The target is a Nif11 domain-containing protein from Gimesia, possibly a single domain of it.

Target sequence: MTEKSPDDYREPLSSEAIAALSEEVAELVESCRGIFDQDELAGVDHYLNHNEPEMAFEGLLIDLINANRVPDSFDSDQWKRIAQTAGLPAGGVFDEDIWNKFCIWLEEKQ

Starting nanobody (the binder), numbered sequentially along the chain: QVQLVESGGGLVQPGRSLRLSCAASGYNIDFYVMAWYRQAPGKQRELVASISEFYANRYADSVKGRFTISRDNGKNTVYLQMNSLKPEDTAVYYCNVRRYDYWGQGTQVTVSS

Modelled complex:
Amino acid sequence: MTEKSPDDYREPLSSEAIAALSEEVAELVESCRGIFDQDELAGVDHYLNHNEPEMAFEGLLIDLINANRVPDSFDSDQWKRIAQTAGLPAGGVFDEDIWNKFCIWLEEKQ
Amino acid sequence: QVQLVESGGGLVQPGRSLRLSCAASGYNIDFYVMAWYRQAPGKQRELVASISEFYANRYADSVKGRFTISRDNGKNTVYLQMNSLKPEDTAVYYCNVRRYDYWGQGTQVTVSS
Repeated sequence: MTEKSPDDYREPLSSEAIAALSEEVAELVESCRGIFDQDELAGVDHYLNHNEPEMAFEGLLIDLINANRVPDSFDSDQWKRIAQTAGLPAGGVFDEDIWNKFCIWLEEKQ
Repeated sequence: QVQLVESGGGLVQPGRSLRLSCAASGYNIDFYVMAWYRQAPGKQRELVASISEFYANRYADSVKGRFTISRDNGKNTVYLQMNSLKPEDTAVYYCNVRRYDYWGQGTQVTVSS
């Protein structure tokens, strides 16, 4: 048995799961529009509008971590659950270490 | 249908440079994350660098400051500029569209005196 690629592919979500994730991610993006201007969310909006909610969500996390800000009424358990649904613990597409960075960022920056 | 073709590999002495190219056909790379991976004999394939339209380029720690990923969307091509090459960089280098199972055939880089 050959060794697996370092970037193992995530199995695709069903169409129903993608639709559900898209709705959840869209709500989270809306909650962040007070933090970011349109240009800052261009990538997030692009992927959400092109049926790539996992990439949209990863991009949103990158933006929040870089800005070191959270929206009002931020529910970290909700965001962790959505990150898991998006497959980020297995590694992000933009940043393979995004899950670890997110968990550290939520706990402590030091 | 979809093809990724790597080129630019070769045998070079330590300290020298190479530039790898990955030409994509049948597939528009503009909004996707493109990556270079490498695999040395007996080791797992590892991410070397990645590039995207909207987010920062990523580099393995072992290549930071020496390698630069770039792309030319007009030519549908991704590049890897490899400076200050070391014997440890010896590997087959692969181009990949991250998230999908689209891989090139690889190009051999050998750094040896």

Every structure and binding effect described here is a computational prediction, not a measurement.

## Candidate 1: position 52

With phenylalanine in place of Ser52 in the binder's CDR2, the candidate ranks lower than the starting design. The serine sits against the target's Phe94, and the ring also reaches Met55 and Val93. However, the binder moves, and its Phe31 and Phe54 lose contacts with the target's Tyr47. The added bulk seems to cost more nearby than it gains.

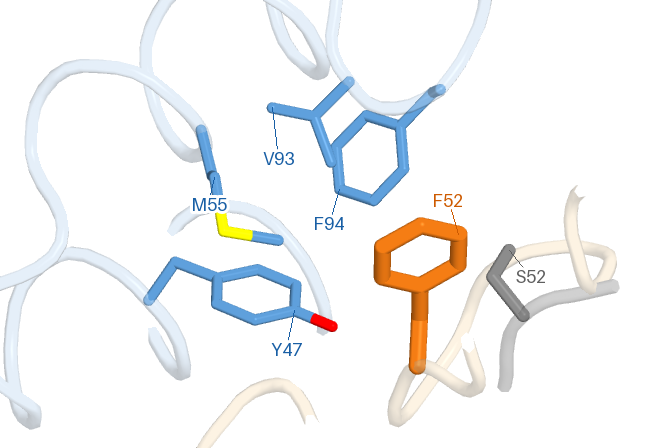
Phenylalanine in place of Ser52 beside target Tyr47, Met55, Val93 and Phe94, with the old side chain gray, the new one orange and target residues blue. Throughout, dashed lines are the polar contacts of just the one model drawn; the description keeps to bonds found in a majority of the models.

## Candidate 2: positions 50 and 55

Asparagine in place of both Ser50 and Tyr55 in CDR2 is expected to reduce affinity sharply. No reliable binding arrangement emerges. Ser50 only grazes the target's Phe94, whereas Tyr55 covers its Gly59, Ile62 and Phe94. Losing that ring from a nonpolar surface is the likelier cause, though the edits are not separated.

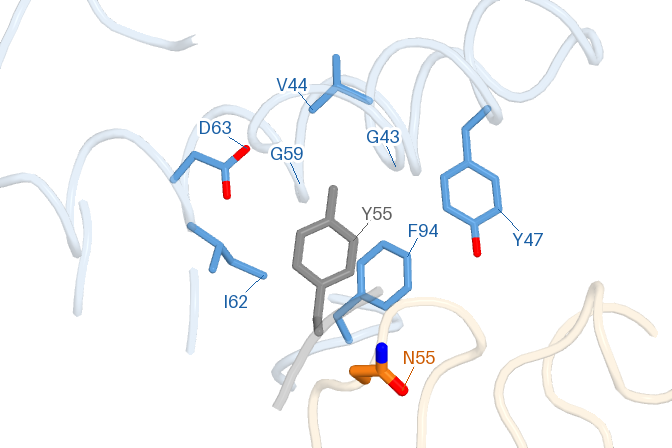
Asparagine in place of Tyr55, overlaid on the earlier pose, near target Tyr47, Gly59, Ile62 and Phe94.

## Candidate 3: positions 33, 54 and 100

This candidate has glutamate in place of Val33, isoleucine in place of Phe54 and histidine in place of Tyr100. It ranks far lower and cannot be placed with confidence. In the starting design, Val33 touches the target's Val93 and Phe94, Phe54 lies along its Ala42, Gly43, His46 and Tyr47, and Tyr100 hydrogen-bonds to its Glu52. A charge against nonpolar residues or the missing ring could each be responsible.

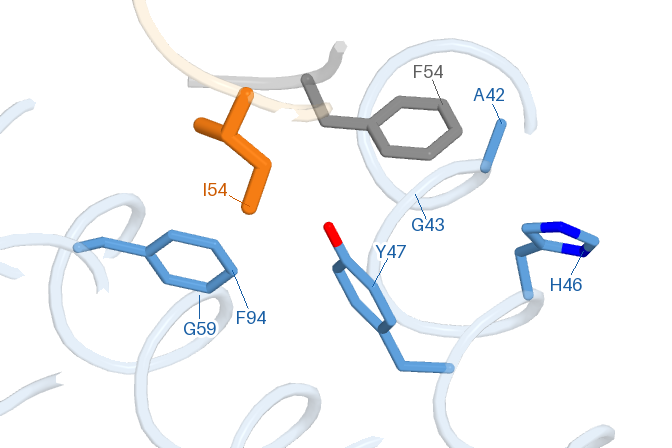
Isoleucine in place of Phe54, near target Ala42, Gly43, His46 and Tyr47.

## Candidate 4: position 99

Asparagine in place of Arg99 in CDR3 is expected to enhance affinity, and this candidate becomes the current lead. The arginine forms salt bridges with the target's Glu52 and Glu54 and rests against Met55 and Val93. The asparagine merely brushes Met55, and the binder repositions. These contacts do not explain the gain.

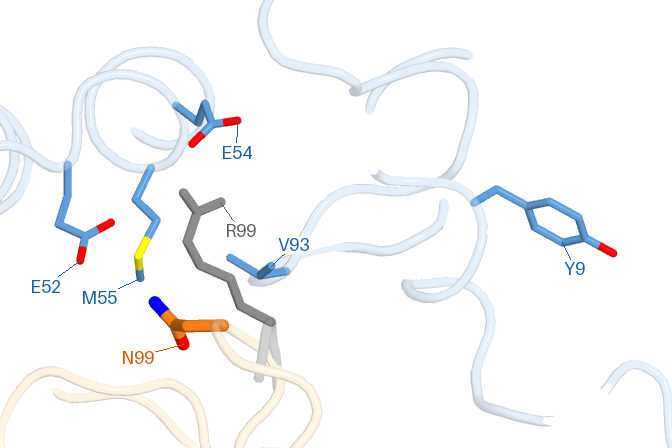
Asparagine in place of Arg99, with target Glu52, Glu54, Met55 and Val93.

## Candidate 5: position 54

Threonine in place of Phe54 in CDR2 is expected to hurt badly. The complex no longer has a dependable predicted structure. Phenylalanine spreads over the target helix bearing Ala42, Gly43, His46 and Tyr47, where the small residues leave room for a flat ring. A short, polar side chain probably cannot cover that surface.

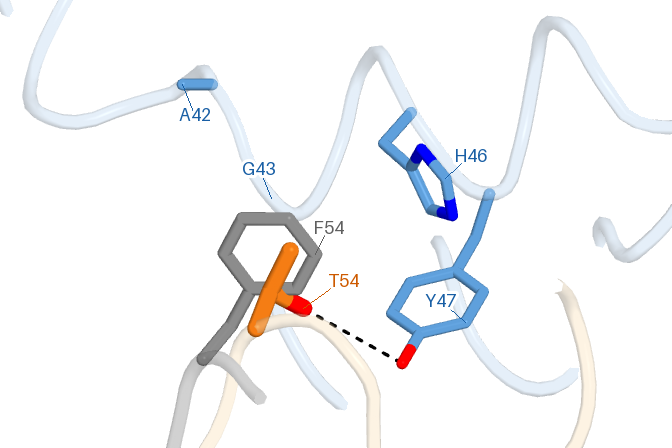
Threonine in place of Phe54, beside target Ala42, Gly43, His46 and Tyr47.

## Candidate 6: positions 55 and 98

With tryptophan in place of Tyr55 and lysine in place of Arg98, the candidate ranks higher and takes over as the current lead. Tryptophan keeps the tyrosine's contacts with the target's Gly59, Ile62 and Phe94, extends to Gly43, Val44 and Tyr47, and hydrogen-bonds to Asp63. In CDR3, lysine retains the packing and backbone hydrogen bond at the target's Val93, trading a bond to the Gly92 backbone for a salt bridge with Glu96. Either edit, or both, may supply the gain.

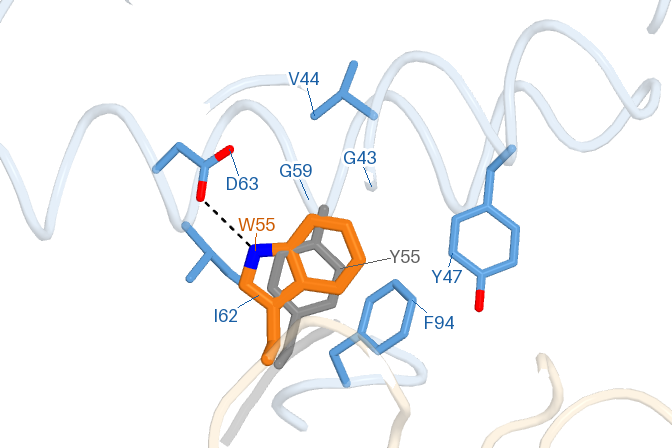
Tryptophan in place of Tyr55, among target Gly43, Val44, Tyr47, Gly59, Ile62, Asp63 and Phe94.

## Candidate 7: position 55

Leucine in place of Trp55 ranks far below the current lead. Its position on the target cannot be predicted reliably. Leucine is hydrophobic, but it lacks the breadth to span the target's Val44, Tyr47, Ile62 and Phe94 and cannot hydrogen-bond to Asp63. This pocket appears to need a large aromatic ring.

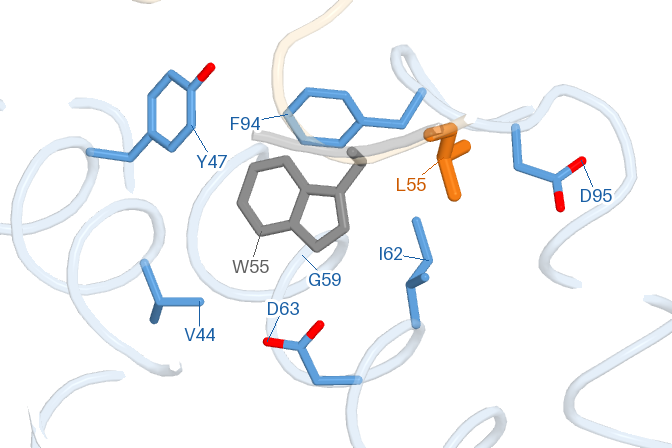
Leucine in place of Trp55, near target Val44, Tyr47, Ile62, Asp63 and Phe94.

## Candidate 8: positions 32, 99 and 101

Glutamate in place of Tyr32, arginine in place of Asn99 and asparagine in place of Asp101 leave the ranking about level, so the current lead stays. Asn99, which in this lead hydrogen-bonds to the target's Arg10 and touches Val93, gives way to an arginine that meets Met55 and forms a salt bridge with Glu52. The binder's Tyr100 loses its bond to that glutamate. Position 101 goes from skimming the target's Lys4 to resting on Tyr9, and position 32 has no steady contact either way. Gains and losses may cancel.

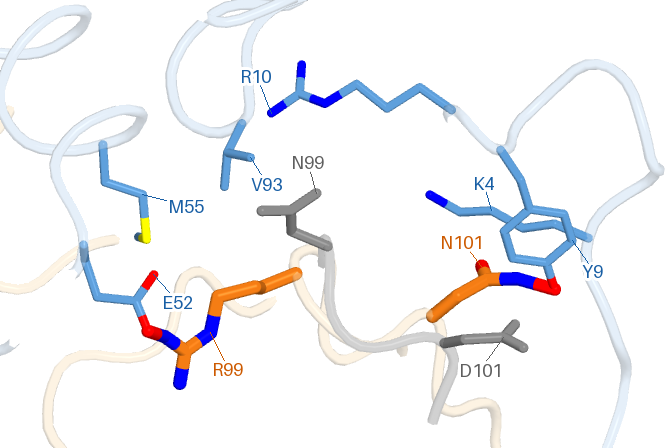
Arginine in place of Asn99 and asparagine in place of Asp101, with target Lys4, Tyr9, Arg10, Glu52, Met55 and Val93.

## Candidate 9: positions 31 and 99

A large drop in affinity is expected from histidine in place of Phe31 together with leucine in place of Asn99. In CDR1, histidine preserves the packing against the target's His46 and the backbone hydrogen bond to Tyr47, and adds a bond to His46. Leucine touches the target's Met55 and Val93 but gives up the bond to Arg10. Such modest contact changes do not account for so large a drop.

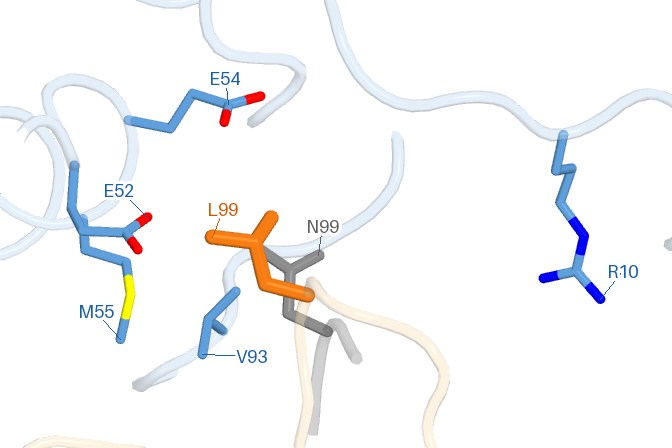
Leucine in place of Asn99, near target Arg10, Glu52, Glu54, Met55 and Val93.

## Candidate 10: positions 98 and 100

Glutamine in place of Lys98, with phenylalanine in place of Tyr100, ranks much lower. Glutamine loses the salt bridge to the target's Glu96 and the bond to the Val93 backbone, keeping only faint contact with Val93. Phenylalanine has no hydroxyl for the target's Glu52 and meets Pro6 instead, as the binder shifts. Both edits remove partners for acidic residues, which plausibly explains the loss.

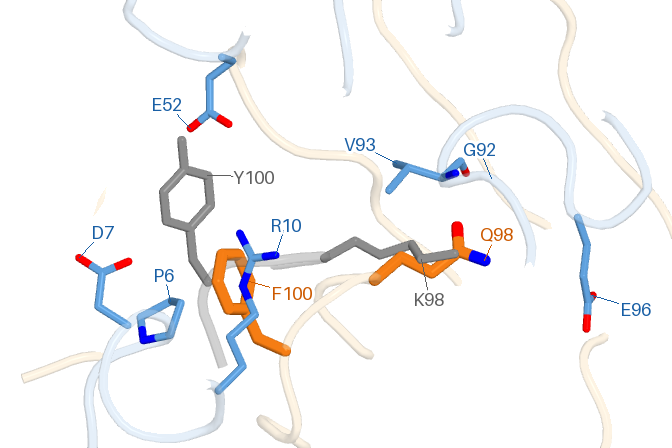
Glutamine in place of Lys98 and phenylalanine in place of Tyr100, with target Pro6, Glu52, Val93 and Glu96.

## Candidate 11: position 52

Arginine in place of Ser52 is expected to reduce affinity greatly. No trustworthy complex results. The serine fits against the target's Phe94, in a nonpolar area poorly suited to a long, charged side chain. Since phenylalanine also fares worse here, limited room is a likely common cause.

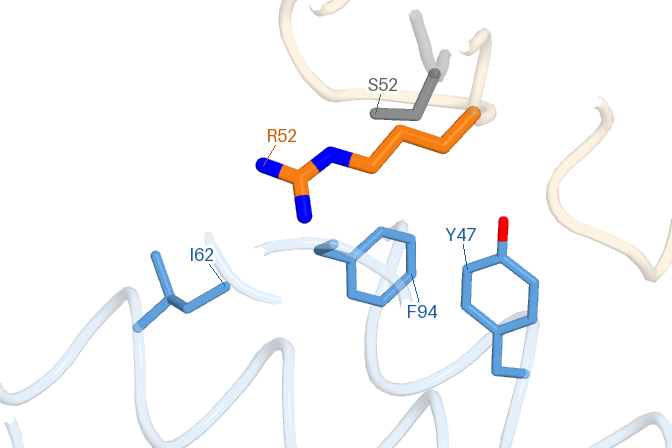
Arginine in place of Ser52, near target Tyr47, Ile62 and Phe94.

## Candidate 12: positions 28, 33 and 99

This candidate combines aspartate in place of Asn28, proline in place of Val33 and arginine in place of Asn99. It ranks higher and becomes the current lead. Proline keeps the valine's contacts with the target's Val93 and Phe94 and adds Met55. Arginine gives up the bond to the target's Arg10 but restores salt bridges to Glu52 and Glu54, lying against Met55 and Val93. Neither residue at position 28 makes steady contact.

Elsewhere in CDR1, Phe31 reaches the target's His50, and Tyr32 replaces the binder's Tyr100 as hydrogen-bond partner to the target's Glu52. The gain cannot be assigned to one edit from this comparison.

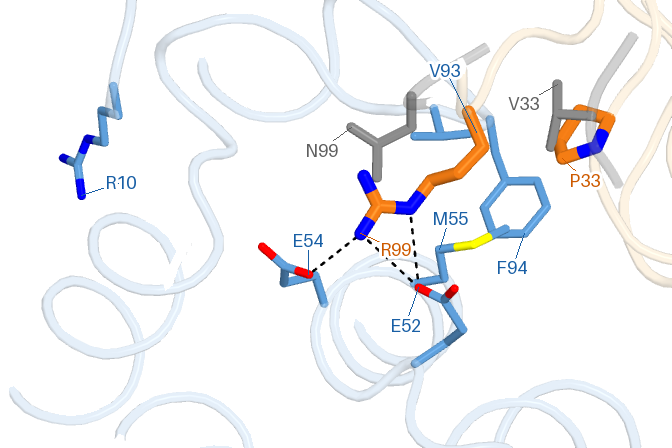
Arginine in place of Asn99 and proline in place of Val33, with target Glu52, Glu54, Met55, Val93 and Phe94.

## Candidate 13: position 33

Leucine in place of Pro33 is expected to hurt considerably. It still touches the target's Val93 and Phe94 but misses Met55, and the binder sits differently. Phe31 loses its packing against the target's Tyr47, while Tyr32 loses its contact with Met55 and its bond to Glu52. The larger side chain seems to push CDR1 out of position.

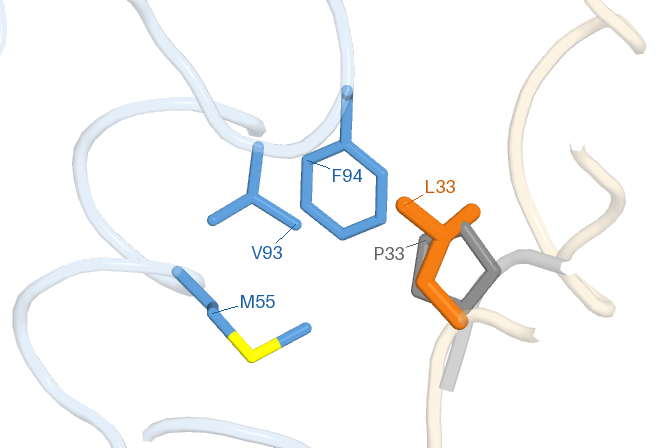
Leucine in place of Pro33, beside target Met55, Val93 and Phe94.

## Candidate 14: position 33

With valine in place of Pro33, the candidate ranks lower, though less severely than with leucine. Valine holds the target's Val93 and Phe94 but not Met55, and the binder's Tyr32 lets go of Glu52 and Met55. Hydrogen bonds regained by Lys98 and Tyr100 apparently do not compensate. This single reversal shows that proline contributes, perhaps by holding CDR1 in a shape that presents Tyr32 to the target.

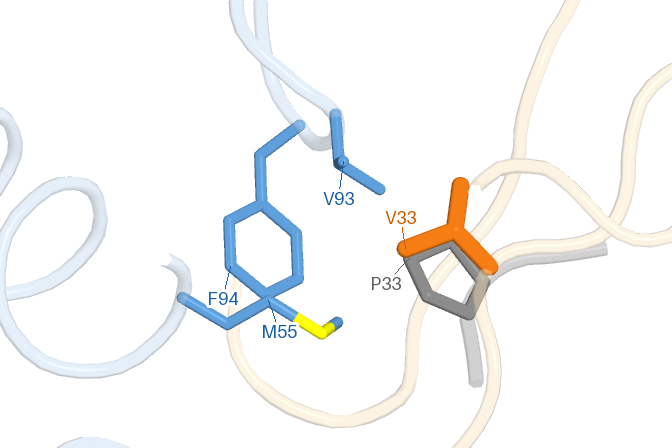
Valine in place of Pro33, beside target Met55, Val93 and Phe94.

## Candidate 15: positions 33 and 101

Valine in place of Pro33, paired with asparagine in place of Asp101, is expected to reduce affinity. As with valine alone, position 33 loses the target's Met55, and Tyr32 disengages from Glu52 and Met55. Position 101 in CDR3 has no steady contact before or after, so the missing proline is probably responsible.

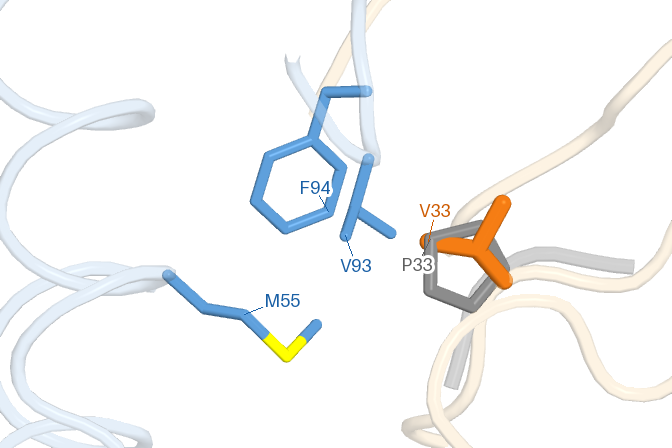
Valine in place of Pro33, with target Met55, Val93 and Phe94.

## Candidate 16: positions 34 and 101

Little change in affinity is expected from isoleucine in place of Met34 and asparagine in place of Asp101, and the current lead is kept. Neither original residue holds a steady contact. Isoleucine in CDR1 makes none either, and asparagine only grazes the target's Thr2. Both positions seem peripheral to the interface.

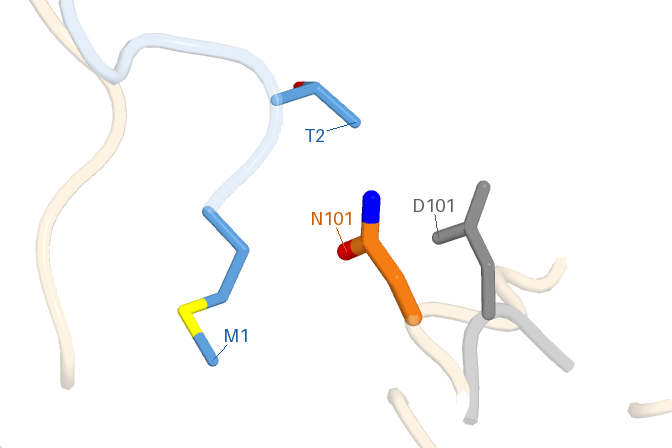
Asparagine in place of Asp101, near target Met1 and Thr2.

## Candidate 17: position 54

Valine in place of Phe54 ranks far lower. It reaches only the target's Gly43, leaving Ala42, His46 and Tyr47 without the ring's cover. Valine resembles threonine in shape but is nonpolar, so the poor showing of both points to lost surface coverage more than to polarity.

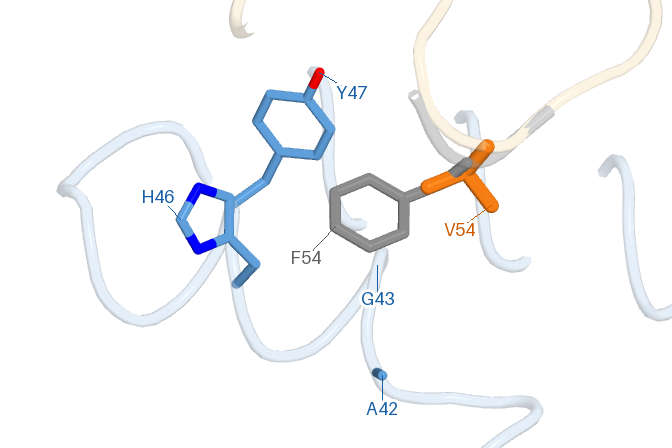
Valine in place of Phe54, beside target Ala42, Gly43, His46 and Tyr47.

## Candidate 18: positions 33, 56 and 101

Together, valine in place of Pro33, proline in place of Ala56 and asparagine in place of Asp101 are expected to hurt. Position 33 again loses the target's Met55, although the binder's Tyr100 regains its bond to Glu52. Position 56 in CDR2 makes no steady contact in either form, and Asn101 just skims the target's Tyr9. The result matches valine alone, with no sign of rescue by the other edits.

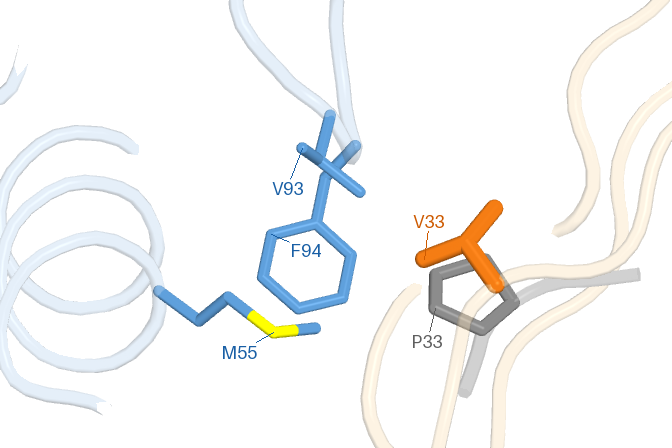
Valine in place of Pro33, near target Met55, Val93 and Phe94.

## Candidate 19: positions 31, 54 and 99

With valine in place of Phe31, proline in place of Phe54 and lysine in place of Arg99, the candidate ranks far lower. Valine keeps the backbone bond to the target's Tyr47 and contact with His50, but loses packing against His46, Tyr47 and Glu52. Proline touches only the target's Gly43. Lysine preserves the salt bridges to Glu52 and Glu54 without covering Met55 and Val93, and the binder's Tyr37 loses its bond to the target's Glu96. Every edit sheds packing, and the earlier results at position 54 suggest that losing that ring could suffice.

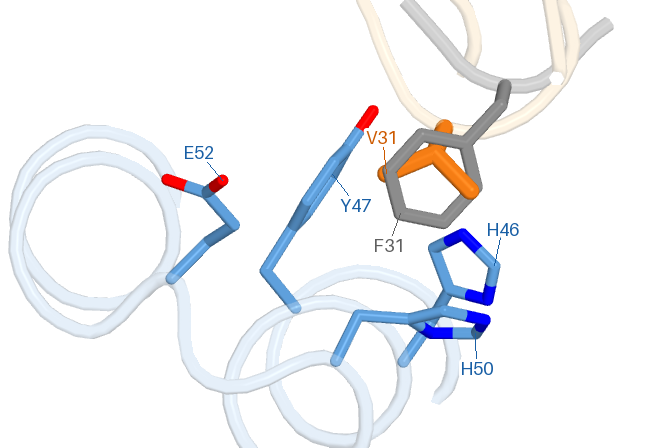
Valine in place of Phe31, with target His46, Tyr47, His50 and Glu52.

## The overall lead

Candidate 12 is the best design, ranking far above the start with a confidently predicted interface. It carries aspartate in place of Asn28, proline in place of Val33, tryptophan in place of Tyr55 and lysine in place of Arg98. Position 99 is back to its original arginine.

Final sequence: QVQLVESGGGLVQPGRSLRLSCAASGYDIDFYPMAWYRQAPGKQRELVASISEFWANRYADSVKGRFTISRDNGKNTVYLQMNSLKPEDTAVYYCNVKRYDYWGQGTQVTVSS

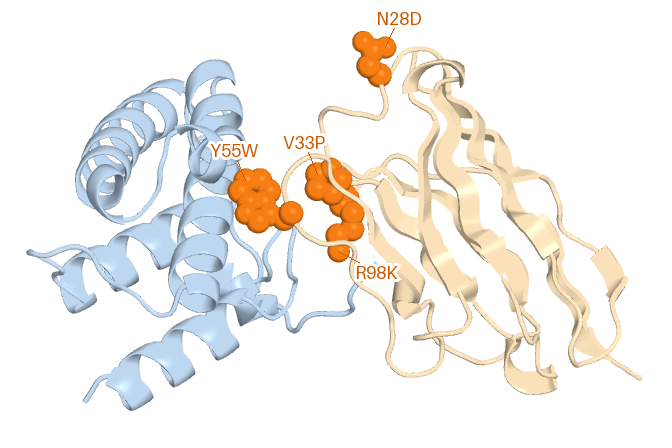
The whole final complex, with the target pale blue, the binder pale orange and side chains that differ from the start as orange spheres.

## What the target wants

The predictions favor large aromatic rings against the target's helices. The binder's Phe54 covers target Ala42, Gly43, His46 and Tyr47, while Trp55 fills the pocket lined by target Val44, Tyr47, Gly59, Ile62 and Phe94 and bonds to Asp63. The binder's Phe31 adds cover around target His46 and His50, though it is never varied alone.

Near the target's Met55, Val93 and Phe94, compact residues are favored: serine at binder position 52, and proline at 33, which accompanies Tyr32's bond to target Glu52.

The surrounding acidic residues suit positive charges and hydrogen-bond donors. The binder's Lys98 and framework Tyr37 meet target Glu96, Arg58 meets target Asp95 (though close to the like charge of target Lys101), and Arg99 meets target Glu52 and Glu54. Arginine's value at 99 is uncertain, since asparagine ranks higher in the starting design. Binder positions 34 and 101 appear tolerant of conservative edits.

The predictions argue against smaller, nonaromatic residues at 54 or 55, bulk at 52, replacing Pro33 with valine or leucine, and removing the polar contacts of 98 and 100 together.